The site on this target mixes exposed aromatic and aliphatic side chains with acidic and other polar groups, mostly on helices and loops. A binder has to cover the nonpolar surface while leaving charged and hydrogen-bonding groups with suitable partners or access to water. The target is a Prunus sequence annotated, by prediction, as a reverse mRNAase zinc-binding domain, and the binder is a helical miniprotein of 69 residues. Every structure and outcome described here is computed rather than measured.

Target sequence: MASWAAPSEPFVKINVDAAWRKSTCRAGAGIVIRKFEGRFLGAKSVDFQAENALIAEATTLWEGCKFPKERGHNMVCFESNYLELIKSVCGSFGRGSWNLYPILTLIRNEQRYFEECRWNWTTRNCNQAADHLASLALSRRSTEVWVAWPPTSLVHILCKDGLPCPHHA

Starting binder sequence: MEEEERIREIEEMIEMFRQQLKILYTLIKRAKNNGGDPEDIEILEKLRKRIKEEMKRYKELLEELEEEQ

Backbone model:
């Protein structure tokens, strides 16, 4: 079973995920920054409105770019469990992605800040920290930032993610 | 491609621009309300202007094609 993997120095890894409610068009963004050995560097949750799930995910990735930039990180690896979004940022642009153009323009502008920038797809199971924060933003209806200490509700997920990777046979 | 297919394609483009403008309105409003980065607002406003201009051109083309009917 694959698990969340810590980045190698000098990279930081930014996991992003969105939660979206069709009935209200409310969205929650979850953003977590970690470095080698899974060490916590910061988290952000954002409450916002989105027309659909794809827009919520793209907006979250844009917020995910702004957060490490504000923290001074130049070597970044972004992870999302939304494959279509990762394809769009990597240049695989389909007709269904045309509504993303305004948000992709913002993301590409933010990308210019980073010395190295990688875009990775991951599974939902390997993105639980961001998923939890997205749900928290939606339930609390608030935007929050953590830079010194993670929220208490996130601690066990971060600890689980920090466990040594099993030996690969 | 018949004129009906061409008209449909133009209508799809106009709808795409309309959806992009709706997204832009939401993003600009959120940025202004939350004291967002002026650079982001400038990028979004510039893009909004470009998309409005493109949509206008497509609407004019559609009107011309429909007059030929």
């Amino acid at each position: 079973m694959a698990s969340w993997a810590a980045p190698s120095e000098p990279f930081v890894k930014i996991n992003v995920d969105a939660a979206w409610r069709k009935s209200t068009c409310r969205a929650g963004a979850g953003i977590v920054i970690r470095k080698f050995e899974g060490r916590f560097l910061g988290a952000k949750s954002v409450d916002f409105q989105a027309e659909n799930a794809l827009i919520a995910e793209a907006t979250t990735l844009w917020e995910g770019c702004k957060f490490p930039k504000e923290r001074g990180h130049n070597m970044v690896c972004f992870e999302s469990n939304y494959l279509e979004l990762i394809k769009s940022v990597c240049g695989s642009f389909g007709r269904g992605s045309w509504n993303l153009y305004p948000i992709l323009t913002l993301i590409r502008n933010e990308q210019r800040y980073f010395e190295e920038c990688r875009w990775n797809w991951t599974t939902r199971n390997c993105n639980q920290a961001a998923d939890h924060l997205a749900s928290l933003a939606l339930s609390r209806r608030s935007t929050e930032v953590w830079v010194a200490w993670p929220p208490t509700s996130l601690v066990h997920i971060l600890c689980k993610d920090g466990l040594p990777c099993p030996h690969h046979a | 491609m018949e004129e009906e297919e061409r008209i449909r394609e133009i209508e799809e483009m106009i709808e795409m621009f309309r959806q992009q403008l709706k997204i832009l309105y939401t993003l600009i409003k959120r940025a202004k309300n939350n004291g967002g980065d002026p650079e982001d607002i400038e990028i979004l406003e510039k893009l909004r202007k470009r998309i409005k201009e493109e949509m206008k051109r497509y609407k004019e083309l559609l009107e011309e094609l429909e007059e030929e009917q």

The starting design, which serves as the first lead, meets the target with two helices. The first lies along target W98, P102 and I55 and forms salt bridges with target E51 and E63. The second runs across target Y101, T105, L106 and N109.

## Trial 1: positions 16 and 22

Changing M to K at position 16 and K to R at position 22 is computed to be favorable. Binder K16 rests against target W98 as the methionine does, presumably through its hydrocarbon stem, while R22 keeps the salt bridge to target E51 but no longer packs against it. Binder Q20 gains contact with target W98 and Y101, and binder I23 trades target N99 for E51. The benefit cannot be assigned to either edit alone, and both enter the current lead.

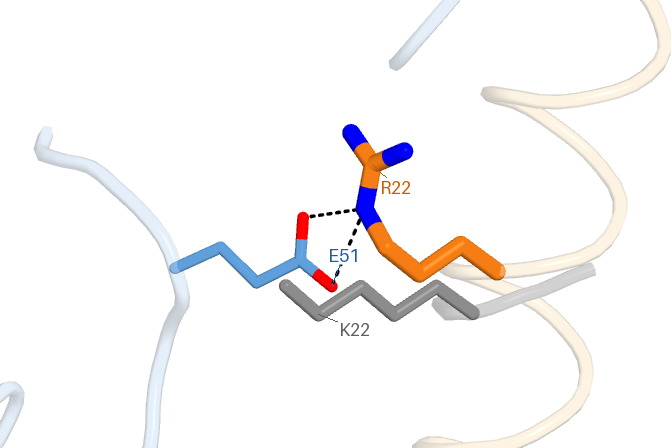
K to R at binder position 22 is shown beside target E51, with the old side chain gray, the new one orange and target residues blue. Throughout, dashed lines are the polar contacts of just the one model drawn; the description keeps to bonds found in a majority of the models.

## Trial 2: position 40

The edit D to L at position 40 is far inferior by the score. Binder D40, on the second helix, lies against target W62 and L106 and pairs with target K66, despite the nearby like charge of target E110. Leucine retains only W62, and the salt bridge from binder D37 to target K66 also disappears. The short acid probably offers a combination of fit and charge that outweighs any repulsion. D40 stays.

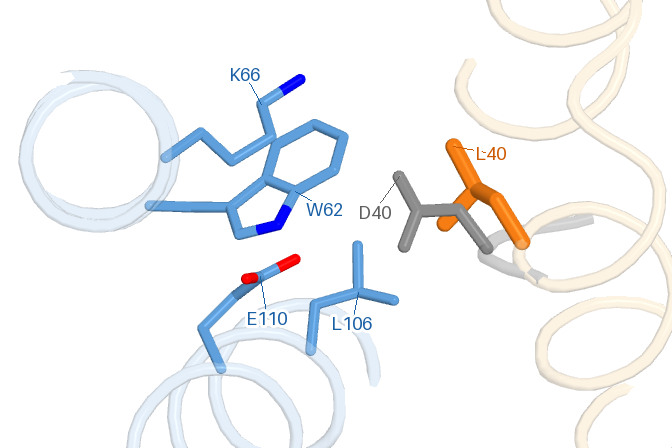
D to L at binder position 40 is shown with target W62, K66, L106 and E110.

## Trial 3: position 23

Replacing I with N at position 23 is computed to be strongly unfavorable. In the current lead, binder I23 extends from the first helix to target E51, I55 and P102. The variant cannot be placed reliably on the target, so its contacts are unknown. In these surroundings, the amide apparently fails to make up for the lost nonpolar packing, and the edit is dropped.

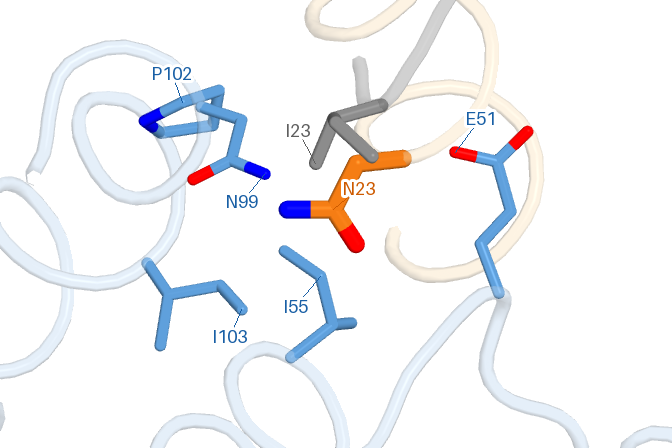
I to N at binder position 23 is shown with target E51, I55, N99, P102 and I103.

## Trial 4: position 9

With E to D at position 9, the score is essentially unchanged. Neither acid makes a lasting contact with the target from this early part of the first helix, which fits the neutral result. The current lead keeps E9.

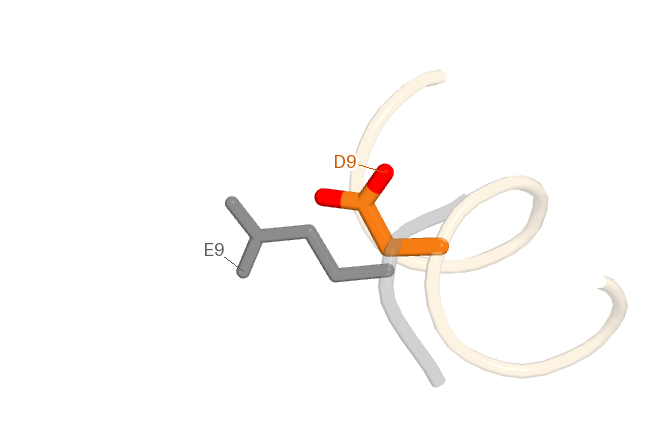
E to D at binder position 9 is shown, with no target residue near enough to draw.

## Trial 5: positions 19, 22 and 40

Together, Q to L at position 19, R to Y at position 22 and D to I at position 40 are far inferior by the score. Binder L19 only grazes target N99, as the glutamine does. Binder Y22 packs against target E51 and hydrogen-bonds to it in place of the salt bridge. Binder I40 holds target L106 but loses W62 and K66, and binder R30 parts from target E63. The loss of three ion pairs is a plausible cause, though no single edit can be blamed. None is kept.

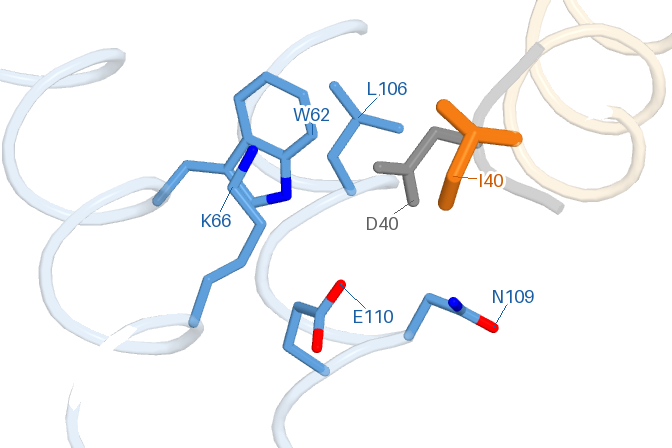
D to I at binder position 40 is shown with target W62, K66, L106, N109 and E110.

## Trial 6: positions 12, 20 and 47

A large unfavorable change is computed for E to K at position 12, Q to F at position 20 and L to E at position 47. No dependable binding geometry emerges. In the current lead, E12 is clear of the target, Q20 hydrogen-bonds to the backbone of target W98 amid W98, Y101 and P102, and L47 covers target Y101, P102 and T105. A bulky ring may crowd position 20, and a carboxylate may be costly to bury at 47. All three edits are discarded.

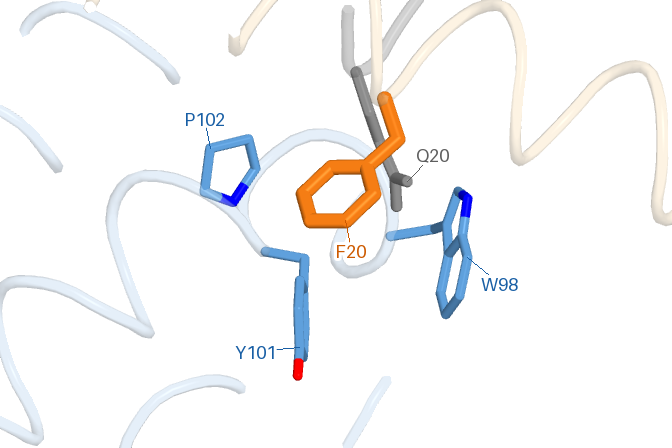
Q to F at binder position 20 is shown with target W98, Y101 and P102.

## Trial 7: positions 16, 39 and 51

The combination of K to H at position 16, E to D at position 39 and I to V at position 51 is inferior by the score. Histidine maintains the contact with target W98. Binder D39, however, lacks the hydrogen bond from E39 to target N109, and binder V51 gives up a faint contact with target Y101. Both are one carbon smaller than the residues they replace, so lost reach may contribute. The current lead is unchanged.

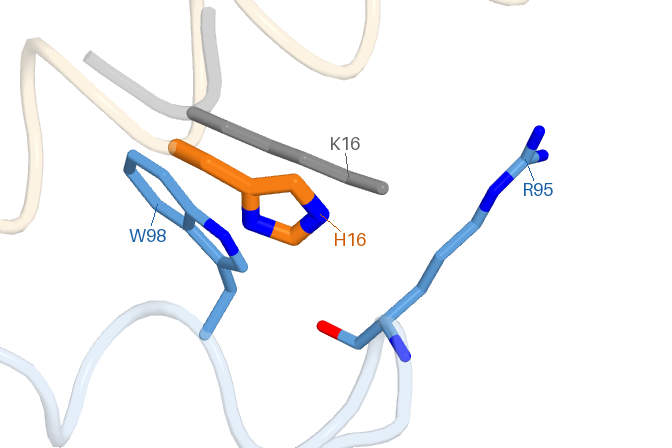
K to H at binder position 16 is shown with target R95 and W98.

## Trial 8: position 37

D to K at position 37 is computed to be unfavorable. From the loop between the binder helices, D37 forms a salt bridge with target K66. Lysine finds no stable partner, and binder I43 loses its contact with target L106. The charge reversal probably turns an attraction into a repulsion, and D37 is retained.

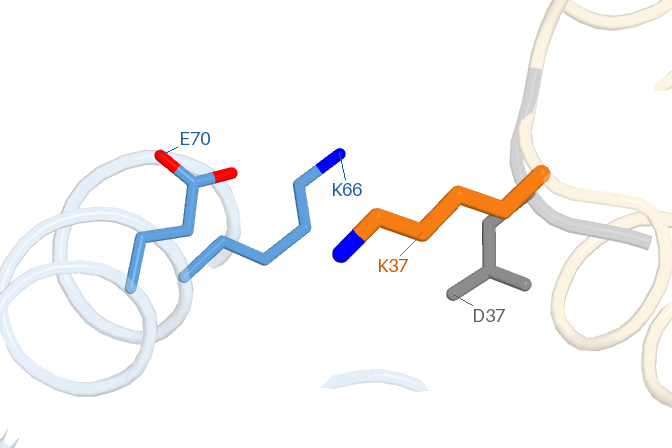
D to K at binder position 37 is shown with target K66 and E70.

## Trial 9: positions 24, 40 and 51

By the score, a variant with L to Q at position 24, D to E at position 40 and I to L at position 51 is far inferior. Its placement on the target is too uncertain to yield contacts. Glutamine puts a polar group where binder L24 meets target P102, and the longer acid at 40 might fit poorly by target W62 or approach target E110. The effect at 51, which only brushes target Y101 in the current lead, cannot be separated from these. The set is not adopted.

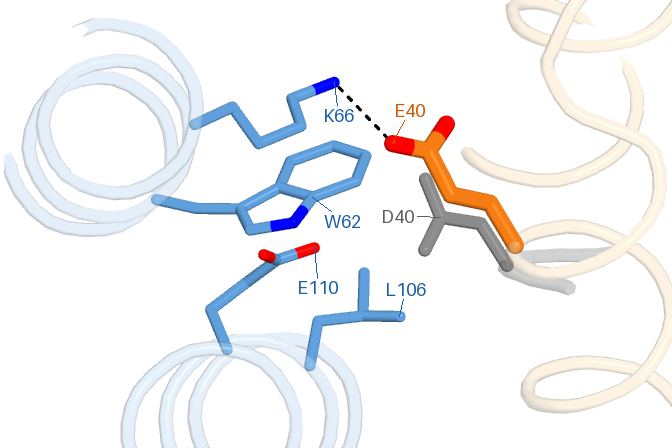
D to E at binder position 40 is shown with target W62, K66, L106 and E110.

## Trial 10: positions 22 and 44

R to M at position 22, paired with L to I at position 44, is computed to be unfavorable. Methionine cannot form the salt bridge and scarcely reaches target E51, whereas binder I44 still lies against target L106. Binder I23 also shifts from target E51 and P102 to N99 and I103. The missing ion pair is a likely contributor, although the change in branching at 44 may matter too. R22 and L44 remain.

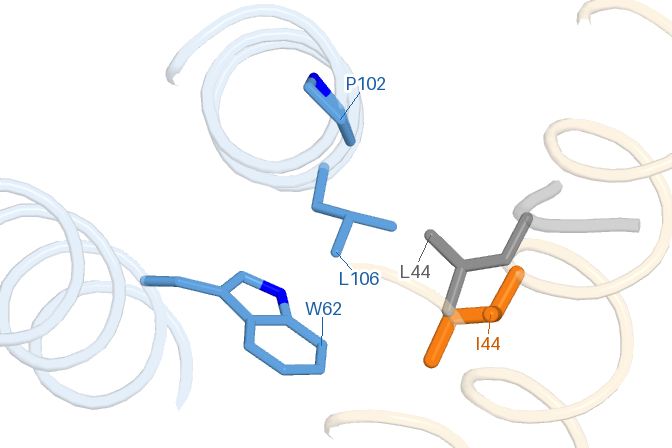
L to I at binder position 44 is shown with target W62, P102 and L106.

## Trial 11: positions 23 and 37

The edits I to Y at position 23 and D to Y at position 37 prove far inferior by the score. The prediction does not settle on a trustworthy complex. Tyrosine may be too large for the space that binder I23 occupies between target I55 and P102, and at 37 it removes the charge that pairs with target K66. Neither edit goes forward.

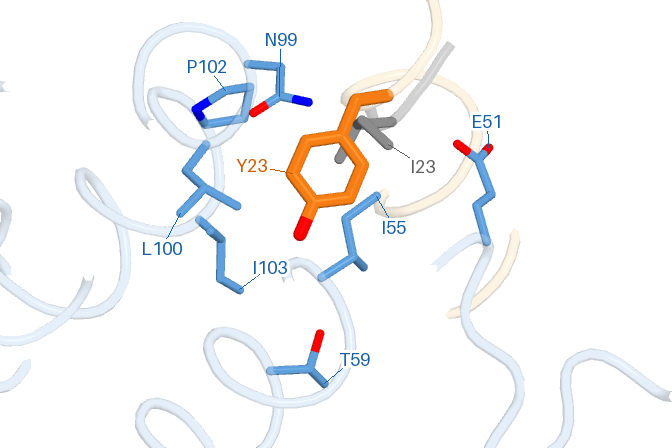
I to Y at binder position 23 is shown with nearby target residues, including E51, I55, P102 and I103.

## Trial 12: position 47

Substituting F for L at position 47 is computed to be unfavorable. The ring meets the same target residues as leucine: Y101, P102 and T105. Elsewhere, binder K16 leaves target W98 and binder Q20 leaves target Y101 and P102, while binder T26 and I43 gain target Q49 and T105, respectively. The added bulk seems to displace the first helix from part of its seat. The current lead keeps L47.

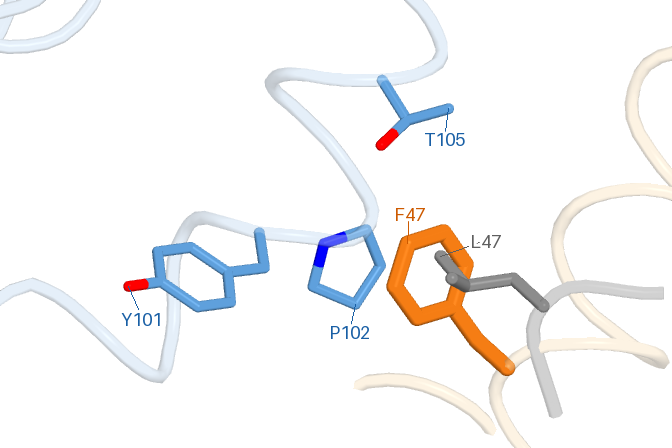
L to F at binder position 47 is shown with target Y101, P102 and T105.

## Trial 13: positions 20, 23 and 24

Q to G at position 20, I to N at position 23 and L to I at position 24 are together superior by the score. Binder G20 loses the hydrogen bond to the target backbone and only skims target W98, N99 and P102. Binder N23 sits against target I55 and I103, and I24 preserves the contact with target P102. Binder K16 moves from target W98 to N99 and hydrogen-bonds to the backbone of target G96, while binder Q19 gains a hydrogen bond to target N99. The contact of binder L27 with target I103 is lost, as is the bridge from binder D37 to target K66.

N23 alone is strongly unfavorable in trial 3, so its effect depends on its neighbors. Removing the side chain at 20 may let the helix settle differently against the target loop, but no variant isolates that edit. All three enter the current lead.

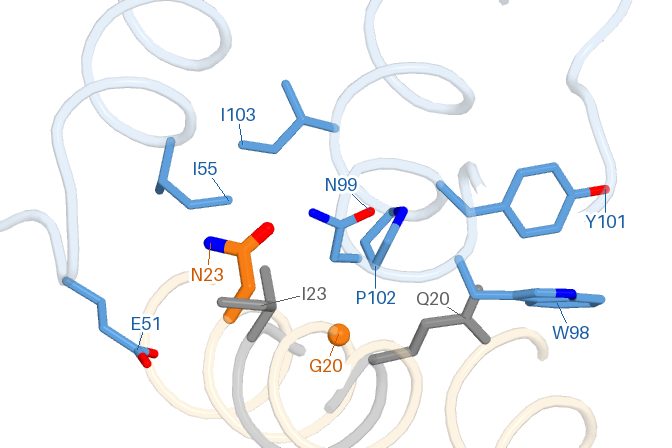
I to N at binder position 23 and Q to G at position 20 are shown with target residues including I55, W98, N99, P102 and I103.

## Trial 14: positions 19 and 47

Introducing Q to Y at position 19 and L to K at position 47 is computed to be strongly unfavorable. No reliable arrangement of the two chains is found. Tyrosine replaces the amide that now hydrogen-bonds to target N99, and lysine brings a charge to the largely nonpolar patch at target Y101, P102 and T105. Either could be responsible, although the result echoes trial 6, which has the opposite charge at 47. Both edits are dropped.

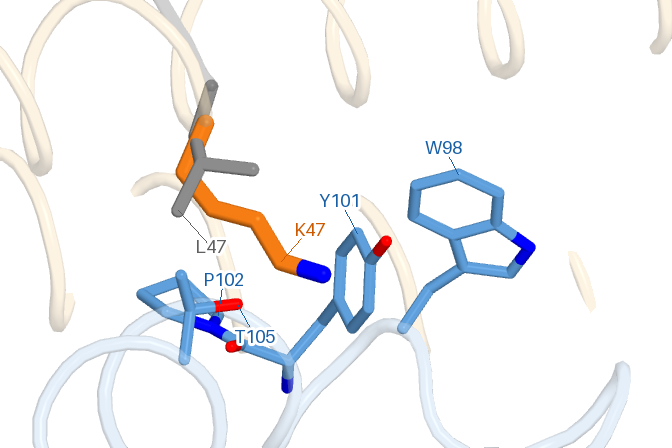
L to K at binder position 47 is shown with target W98, Y101, P102 and T105, with the variant overlaid on the earlier design's pose.

## Trial 15: position 27

L to F at position 27 is far inferior by the score. Binder L27 packs against target W62 from the first helix, whereas the variant has no well-defined position on the target. The space beside W62 probably accommodates a leucine but not a larger, rigid ring. L27 stays.

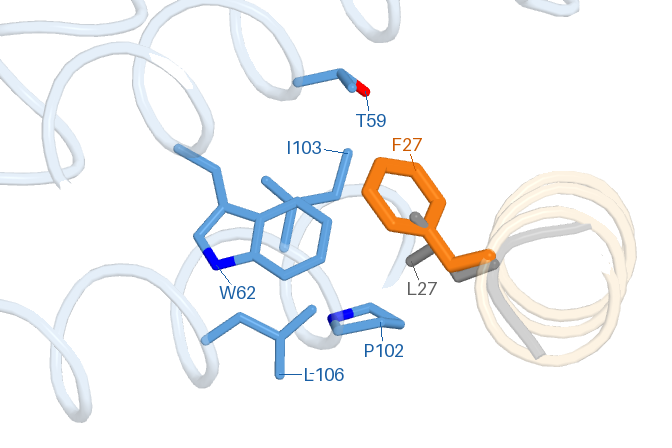
L to F at binder position 27 is shown with target T59, W62, P102, I103 and L106, with the variant superimposed on the earlier design's pose.

## Trial 16: position 50

The edit R to E at position 50 is computed to be favorable. Like the arginine, binder E50 packs against target Y101 and hydrogen-bonds to it, which is possible for both because a tyrosine hydroxyl can donate or accept. Binder M13 gains contact with target G96, and binder D40 with target W62. A carboxylate may be the better partner for the hydroxyl, but the contacts do not clearly explain the gain. E50 joins the current lead.

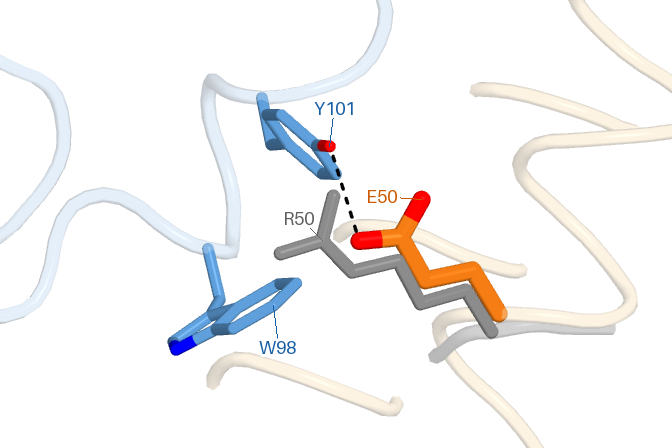
R to E at binder position 50 is shown with target W98 and Y101.

## Trial 17: positions 25 and 42

Y to V at position 25 and E to A at position 42 are together computed to be about neutral. Neither position engages the target consistently, before or after the edits. The current lead stands.

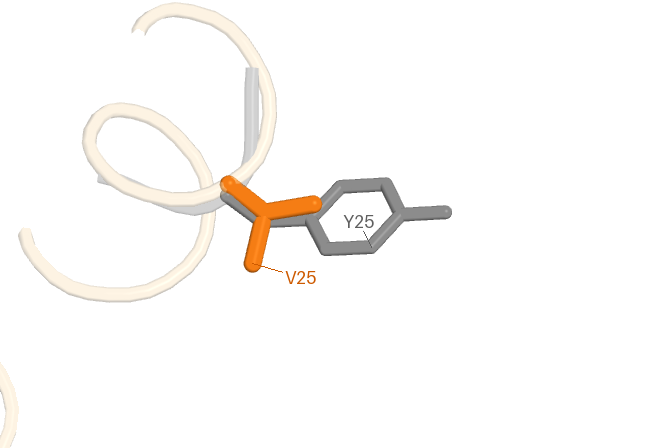
Y to V at binder position 25 is shown, with no target residue close enough to appear.

## The final design

The best design is the lead from trial 16, which carries K16, G20, R22, N23, I24 and E50. It is far superior to the start by the score, and its interface is predicted with confidence.

Final binder sequence: MEEEERIREIEEMIEKFRQGLRNIYTLIKRAKNNGGDPEDIEILEKLRKEIKEEMKRYKELLEELEEEQ

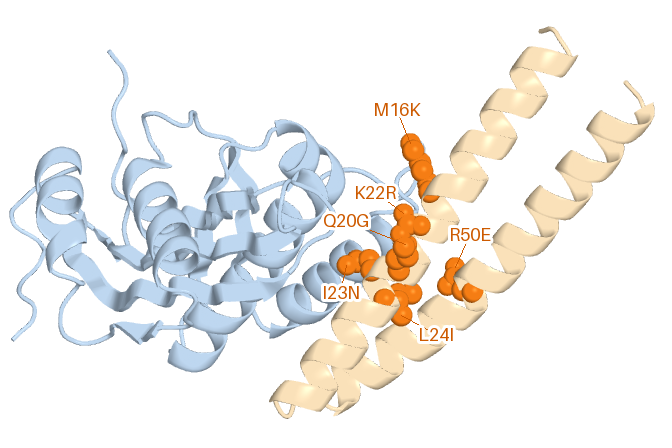
The whole final complex is shown with the target pale blue, the binder pale orange and the side chains that differ from the start as orange spheres.

## What the target asks of a binder

The predictions favor medium-sized aliphatic side chains at the center of the interface: binder I24 on target P102, L27 on W62, I43 and L44 on L106, and L47 across Y101, P102 and T105. Binder M13, F17, I51 and E54 surround target W98. On the first helix, G20 and N23 are favored as a set with I24, and N23 without them is not.

Around this center, the modelled interface relies on polar groups of suitable charge and reach. Binder R22 and R30 pair with target E51 and E63. Binder K16, Q19, E39 and E50 hydrogen-bond to the target's G96 backbone, N99, N109 and Y101, respectively. Aspartate is preferred at binder position 40 and, over lysine, at 37, although neither retains a salt bridge to target K66 in the final model.

The predictions argue against phenylalanine at 27 or 47, leucine at 40 and a positive charge at 37. With less certainty, because the edits come in groups, they also disfavor aromatic rings at 20 or 23, either charge at 47 and loss of the positive charge at 22. The edits tried at binder positions 9, 25 and 42, away from the interface, make little computed difference.